# Designing a nanobody against a (2Fe-2S)-binding protein

The target is a (2Fe-2S)-binding protein from the Terrabacteria group.

Target sequence: MATIIAEGKTFEAADGTRLVNAIEDAGIDILHRCGGNARCTTCRVTFNSGEPTSFHPREKAKLESSDNVGNFRLSCHILCEGTMDVNVRQTMAGTGLDDPGSRPSDEIPADD

Starting nanobody, numbered sequentially along the chain: EVQLVESGGGLVQAGGSLRLSCVASGIIIGDGLIAWYRQPPGNERDWVATIVEKKMRYADSVKGRFTVSRDNAKNTLYLQMNSLEPEDTATYYCWDGDDDIWGQGTLVTVSS

Modelled complex:
């Protein structure tokens, strides 16, 4: 079990759960407009602690192409582990949206 | 080089109108998440309006007075501002929410 702290809430998720899905299941209105495929950055988070040192290749490529390496991480390509204390950077409330995008799949999609 | 460039700001009397433009280069804004924010002097940046696909959303303070639209042939976002009030005085920013790209801003000053 991983412990996630986000938006003033503390909740648990099974190890290997996509971080974006754990946050949404906790009732936080995080965006994931592309559906968890690292084709957008709306699932962006920053870490107070517990940031993984590695990047999924799709996450890294998207952060590089948008000049965002070091600015935030993509929660759709981070798996829950240990204790992760994060700030959610984009929400429905903050953008006036009423739909966060398609629910990301339970697993990070396989590489092509 | 991805850029958003706002224009159309200026000085206008209360009750007047302005139309702001945001021209994108290096990206296609298409049906993506694009929004207007504004920063009043000495204050934090506030959300104004969002367009994603064909949906438009507005902050309560501007509903009925402001209209957001986009022209994909020109890769341009517009904000039509009518019935301007002194409280609308701010620097207006265009934001691409999918890639977290901000324009430089355009100043709108509404005199009483």
């Amino acid at each position: 079990m991983a412990t996630i702290i986000a938006e003033g809430k503390t909740f648990e998720a099974a190890d290997g759960t996509r971080l974006v899905n754990a946050i949404e299941d906790a009732g936080i209105d995080i965006l994931h407009r592309c559906g968890g495929n690292a084709r957008c950055t709306t699932c962006r988070v920053t870490f107070n602690s517990g940031e993984p040192t590695s990047f999924h290749p799709r996450e890294k490529a998207k952060l590089e192409s948008s000049d965002n390496v070091g600015n935030f991480r993509l929660s759709c390509h981070i798996l829950c582990e240990g204790t992760m204390d994060v700030n959610v950077r984009q929400t429905m409330a903050g953008t006036g949206l009423d739909d966060p995008g398609s629910r990301p799949s339970d697993e990070i999609p396989a590489d092509d | 080089e991805v850029q958003l460039v706002e224009s159309g700001g200026g000085l206008v009397q209360a009750g007047g109108s302005l139309r702001l433009s945001c021209v994108a280069s290096g990206i296609i804004i298409g049906d993506g998440l694009i929004a207007w924010y504004r920063q009043p002097p000495g204050n934090e940046r506030d959300w104004v309006a969002t367009i994603v696909e064909k949906k438009m959303r507005y902050a309560d303070s501007v509903k009925g007075r402001f209209t957001v639209s986009r022209d994909n042939a020109k890769n341009t976002l517009y904000l039509q501002m009518n019935s301007l009030e002194p409280e609308d005085t701010a620097t207006y920013y265009c934001w691409d929410g999918d890639d977290d790209i901000w324009g430089q801003g355009t100043l709108v000053t509404v005199s009483s």

All structures and binding changes here are computed rather than measured, with each variant judged by how a model scores its predicted interface.

## Across the binding loops

Problem: How does the starting binder fare with Thr50 to Gln in CDR2 and Asp98 to Thr in CDR3?

Solution: It is predicted to bind far more weakly, and the model cannot place it reliably. In the starting design, which remains the incumbent (the best so far), Thr50 hydrogen-bonds to the backbone of target Thr95. Binder Asp98 forms a salt bridge with target Arg33, rests against Cys40 and hydrogen-bonds to Thr41 through its backbone. Either edit could be responsible.

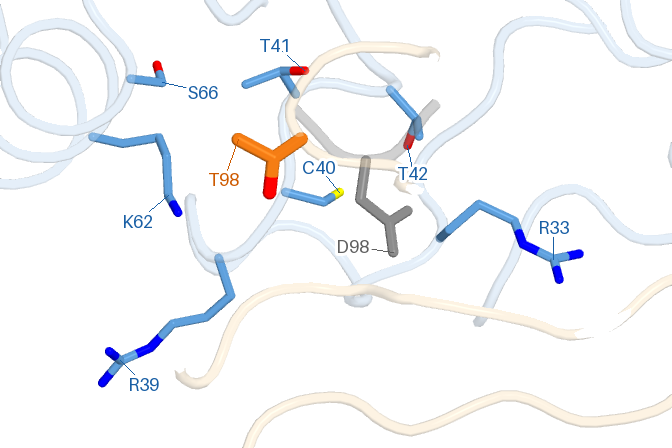
Binder Asp98 to Thr near target Arg33, Cys40 and Thr41, with the old side chain gray, the new one orange and target residues blue. Here and below, any dashes link polar atoms that lie close in one sampled model; the text goes by what most predictions agree on, which may be fewer bonds.

Problem: What follows from Leu33 to Ser in CDR1 with Asp100 to Asn in CDR3?

Solution: The pair is expected to hurt greatly and is dropped. Leu33 lies against target Arg33 and Leu97, and Asp100 against target Arg44 and Phe72. Serine offers less nonpolar surface and asparagine removes a charge, but without a dependable model of the complex, neither explanation can be checked.

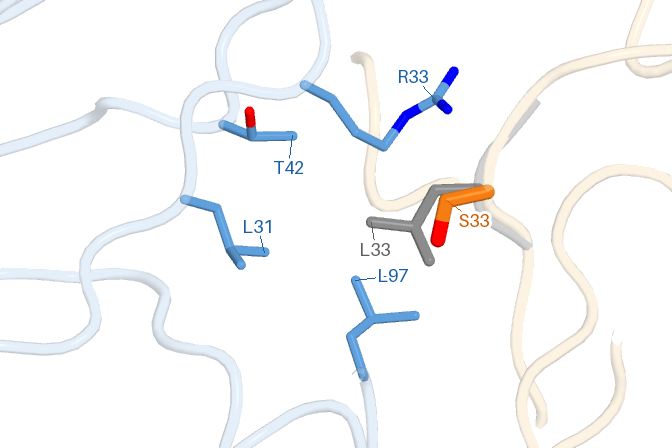
Binder Leu33 to Ser, overlaid on the earlier design's pose, near target Arg33 and Leu97.

Problem: What does Val52 to Leu do in CDR2?

Solution: It is predicted to bind more tightly and becomes the incumbent. Both side chains touch target Arg33 and Leu97. Leucine reaches farther, so it plausibly fits more snugly against the target leucine and the hydrocarbon stem of the arginine.

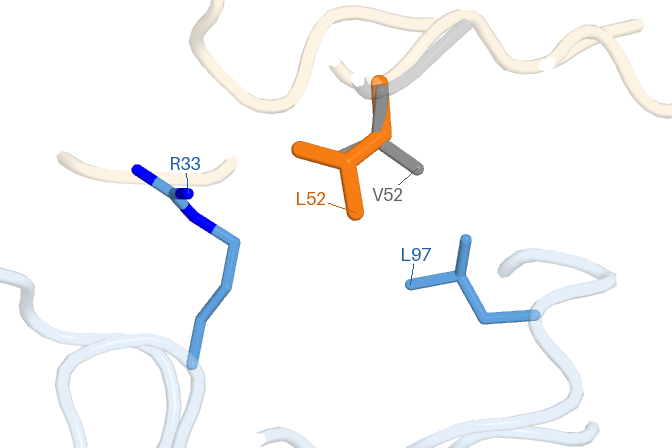
Binder Val52 to Leu beside target Arg33 and Leu97.

## Position 98 in CDR3

Problem: How does binder Asp98 to Tyr compare with the incumbent?

Solution: Predicted binding is essentially unchanged, so aspartate stays. Tyrosine gives up the salt bridge to target Arg33, yet still lies against Arg33 and Cys40, keeps the backbone bonds to Thr41 and reaches Thr42. Framework Trp47 also gains contact with target Gly94. Added packing may make up for the lost charge pair.

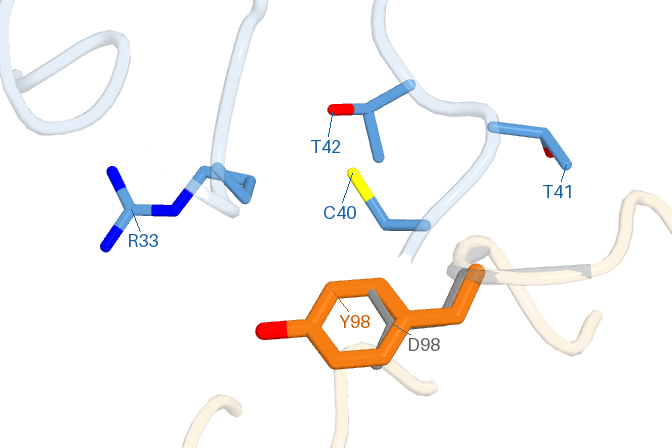
Binder Asp98 to Tyr among target Arg33, Cys40, Thr41 and Thr42.

Problem: And what about binder Asp98 to Thr on its own?

Solution: This design underperforms badly in silico and is discarded, with no trustworthy binding position found. Threonine has neither aspartate's charge for target Arg33 nor tyrosine's broad ring, and its branching near the backbone might disturb the bonds to target Thr41. This edit could account for the first design's result, leaving the effect of Gln50 unknown.

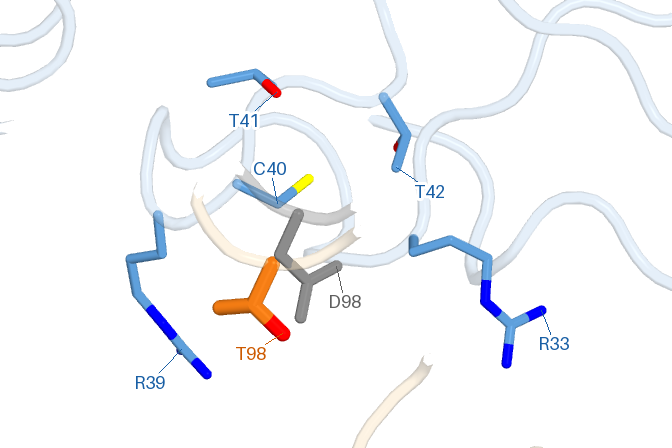
Binder Asp98 to Thr near target Arg33, Cys40, Thr41 and Thr42.

## CDR1 and CDR2

Problem: How do Gly32 to Asp and Leu33 to Phe act together in CDR1?

Solution: They are expected to reduce affinity, and neither is kept. Gly32 only grazes target Arg33, and aspartate finds no lasting partner. Phenylalanine retains leucine's contact with target Leu97 while also meeting Leu31, Arg33, Thr42 and Thr95. That wider footprint does not explain the decline.

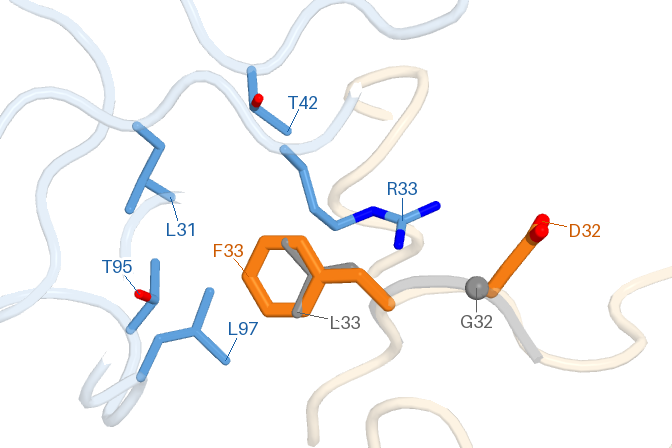
Binder Gly32 to Asp and Leu33 to Phe, with target Leu31, Arg33, Thr42, Thr95 and Leu97.

Problem: What comes of Asp31 to Glu in CDR1 with Arg57 to Tyr in CDR2?

Solution: The design outperforms the incumbent in silico, and both edits carry forward. Arg57 touched target Gly96 and formed a salt bridge with target Asp98. Tyrosine lies along Gly96, Leu97 and Asp98 of that loop and hydrogen-bonds to the aspartate. Neither residue at binder position 31 makes steady contact here, so the ring's combination of packing and polar bonding is the likelier cause, though it is not isolated.

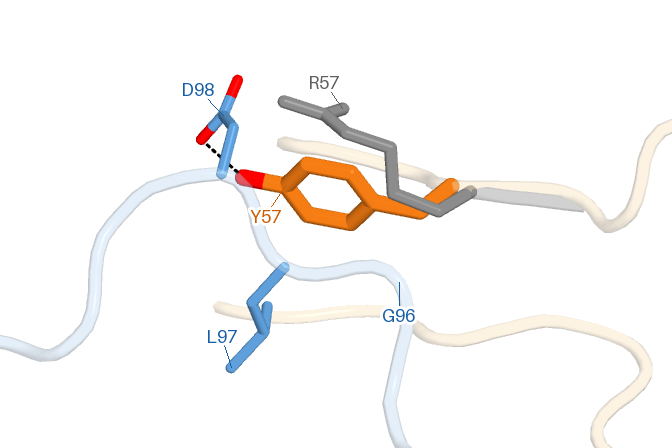
Binder Arg57 to Tyr against target Gly96, Leu97 and Asp98.

## CDR3 and its neighbours

Problem: What happens with binder Asp98 to Leu and Asp100 to Glu, both in CDR3?

Solution: The result is far inferior by the score and is set aside. Leu98 keeps the backbone bonds to target Thr41 but loses the Arg33 salt bridge and the Cys40 contact. Binder Leu33 and Leu52 also lose touch with target Arg33. Glu100 still meets target Arg44 and Phe72 and adds a salt bridge to Arg44, which apparently cannot offset the loosening around Arg33.

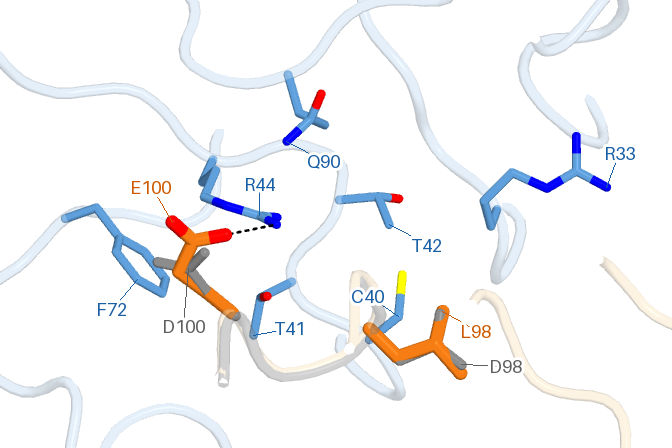
Binder Asp98 to Leu and Asp100 to Glu, with target Arg33, Cys40, Thr41, Arg44 and Phe72.

Problem: How does the neighbouring edit, Asp99 to Thr, turn out?

Solution: It is predicted to bind much more weakly, so Asp99 stays. Threonine preserves the backbone bond to target Asn68 but loses the salt bridge to Lys62 and the contact with Ser66, both helical residues. Binder Asp98 switches from target Arg33 to Lys62, and binder Leu33 also leaves Arg33. By satisfying the lysine, Asp99 may free its neighbour to hold the arginine.

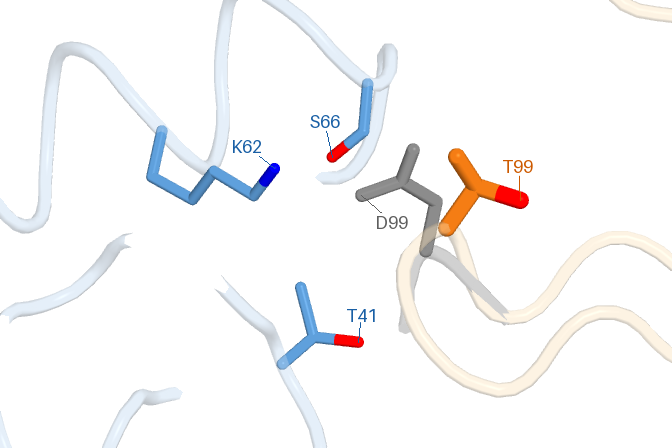
Binder Asp99 to Thr near target Thr41, Lys62 and Ser66.

Problem: What is the effect of Tyr57 to Ile in CDR2 with Asp98 to Ser in CDR3?

Solution: A large loss of affinity is expected, and the incumbent stands. The model settles on no convincing arrangement. Isoleucine cannot make tyrosine's hydrogen bond to target Asp98, while serine lacks the charge to form a salt bridge with target Arg33. Either loss could contribute.

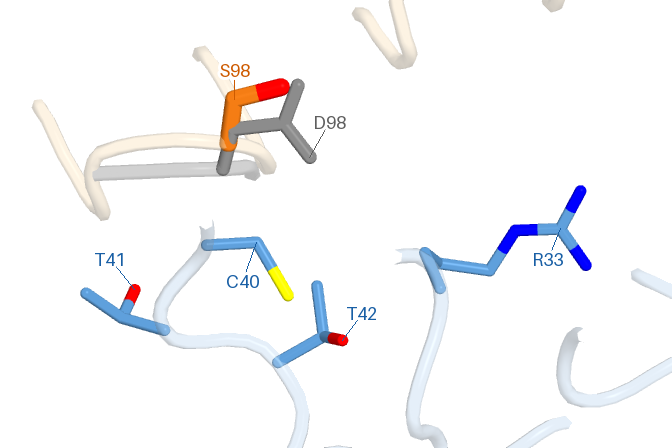
Binder Asp98 to Ser near target Arg33, Cys40, Thr41 and Thr42.

Problem: How does CDR3 respond to Gly97 to Asn and Asp100 to Pro?

Solution: The design is far inferior by the score and is not kept. Gly97 normally bonds through its backbone to target Arg44, while Asp100 rests on Arg44 and Phe72. Replacing flexible glycine and adding rigid proline could each reshape the loop, but the modelled placement is too uncertain to say.

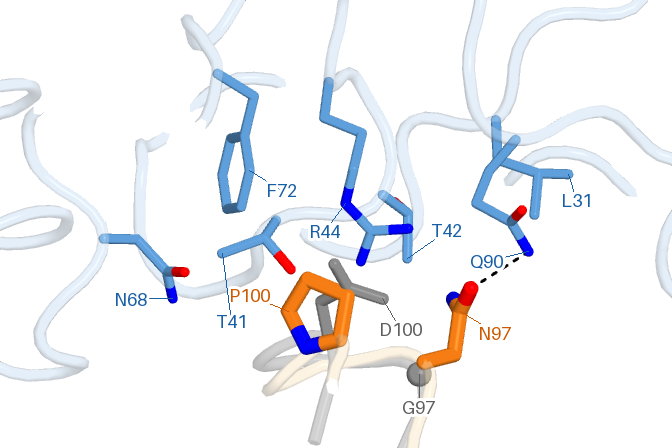
Binder Gly97 to Asn and Asp100 to Pro, with target Thr41, Arg44 and Phe72.

Problem: Where do Leu52 to Ile in CDR2 and Asp100 to Asn in CDR3 leave the binder?

Solution: It is predicted to bind more weakly, so both edits are dropped. Ile52 touches target Arg33 but no longer Leu97. Asn100 keeps aspartate's contacts with target Arg44 and Phe72, without the negative charge. Poorer nonpolar fit, weaker attraction to Arg44, or both may be at work.

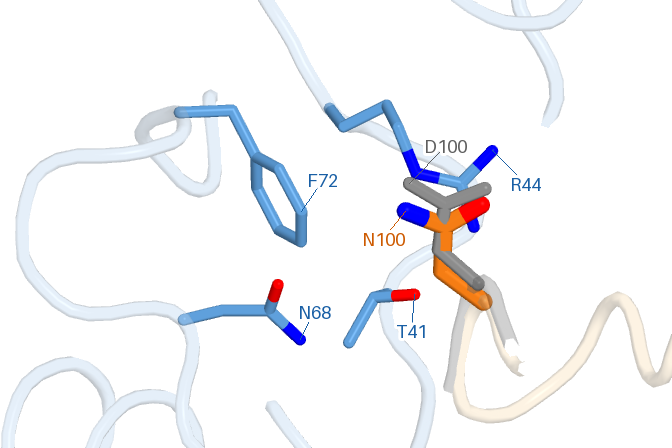
Binder Asp100 to Asn beside target Arg44 and Phe72.

## CDR1 and CDR3

Problem: What does Leu33 to Phe do alone in CDR1?

Solution: It comes out about level in silico, and leucine stays. The ring keeps target Arg33 and Leu97 and adds Leu31, Thr42 and Thr95, so touching more residues need not help. This points to Gly32 to Asp as the cause of the earlier pair's decline, although the incumbent has since changed.

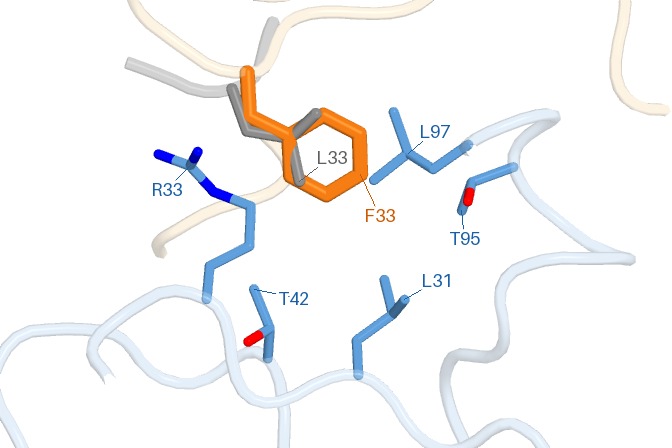
Binder Leu33 to Phe among target Leu31, Arg33, Thr42, Thr95 and Leu97.

Problem: How do binder Asp98 to Asn and Asp100 to Leu fare in CDR3?

Solution: They are expected to hurt severely and are discarded, with no reliable complex emerging. Asparagine mimics aspartate's shape but cannot form the salt bridge to target Arg33. Leucine might suit target Phe72, but removes a negative charge beside Arg44. Their separate effects are unknown.

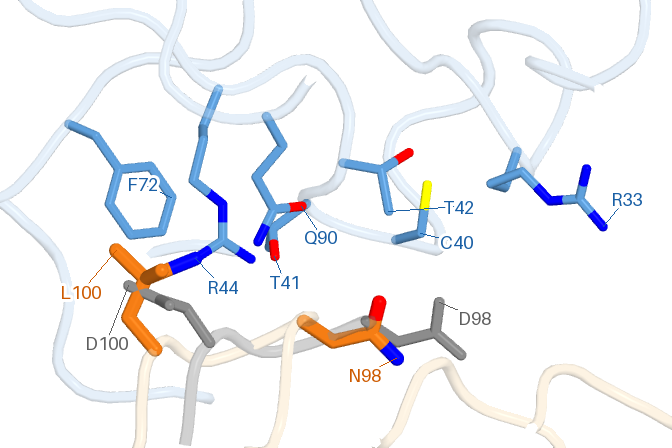
Binder Asp98 to Asn and Asp100 to Leu, with target Arg33, Cys40, Arg44 and Phe72.

Problem: What results from Gly32 to Val and Ile34 to Met in CDR1?

Solution: The pair is expected to enhance affinity and gives a new incumbent. Valine, like glycine, only brushes target Arg33, and neither residue at binder position 34 holds a steady contact. The contacts do not explain the gain, though either edit might help set the shape of CDR1.

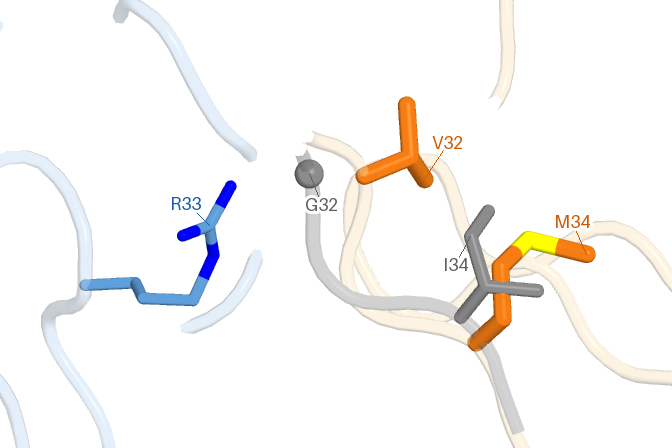
Binder Gly32 to Val and Ile34 to Met, with target Arg33.

Problem: What do Gly97 to Tyr and Asp100 to Asn do to CDR3?

Solution: The design underperforms by a wide margin in silico, cannot be placed with confidence and is dropped. An earlier design containing Asn100 kept its contacts and fell less far, which casts suspicion on Tyr97. A bulky ring may not fit where glycine's backbone bonds to target Arg44.

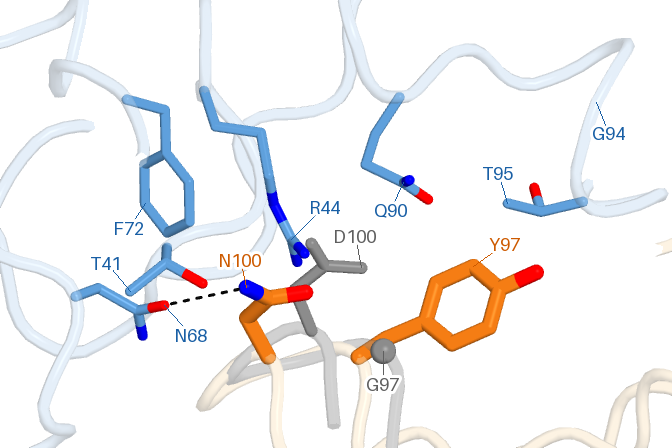
Binder Gly97 to Tyr and Asp100 to Asn, with target Thr41, Arg44 and Phe72.

Problem: How does the binder take Leu33 to Ile in CDR1 with Asp98 to Glu in CDR3?

Solution: It is predicted to bind far more weakly, and the incumbent stays. Ile33 preserves the contacts with target Arg33 and Leu97. Glu98 still touches target Cys40, but pairs with Lys62 instead of Arg33 and loses the backbone-to-backbone bond with Thr41. Binder Asp100 also leaves target Phe72. The longer acid probably shifts CDR3, although the isoleucine cannot be cleared.

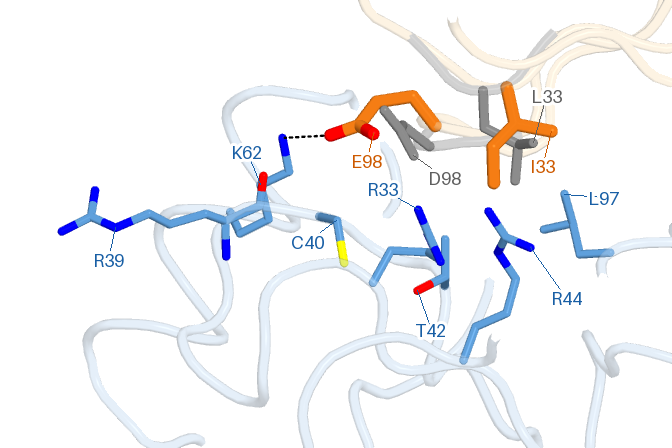
Binder Leu33 to Ile and Asp98 to Glu, with target Arg33, Cys40, Lys62 and Leu97.

## The whole interface

The best design carries Asp31 to Glu, Gly32 to Val, Ile34 to Met, Val52 to Leu and Arg57 to Tyr. It is predicted to bind far more tightly than the start, with a confidently modelled interface in which the backbone of Glu31 also bonds to target Arg33.

Final sequence: EVQLVESGGGLVQAGGSLRLSCVASGIIIGEVLMAWYRQPPGNERDWVATILEKKMYYADSVKGRFTVSRDNAKNTLYLQMNSLEPEDTATYYCWDGDDDIWGQGTLVTVSS

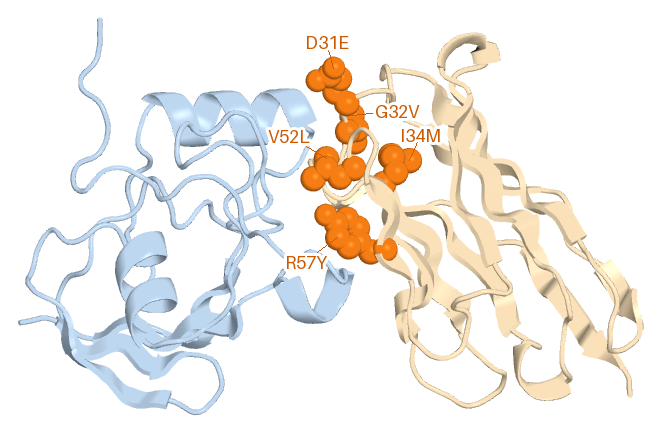
The final complex, with the target pale blue, the binder pale orange and side chains that differ from the start as orange spheres.

Around target Arg33 and Leu97, the predictions favor nonpolar side chains: leucine at binder position 52, and leucine or phenylalanine at 33. They favor Tyr57 along the target's Gly96 to Asp98 loop and Val32 with Met34 in CDR1, though these arrived in paired edits. Binder Tyr37, Trp47, Thr50 and Trp95 hold the target's Gly94 and Thr95 through backbone-directed hydrogen bonds and packing, but none is tested alone.

In CDR3, the predictions favor the original residues: Gly97 bonding to target Arg44, Asp98 engaging Arg33 and Thr41, Asp99 paired with Lys62, and Asp100 against Arg44 and Phe72. Tyrosine is the only replacement at binder position 98 seen to hold level. The clearest things to avoid are threonine at 98 or 99. Evidence from paired edits also cautions against replacing Gly97 or Asp100, placing aspartate at 32, and any change that draws the binder away from target Arg33.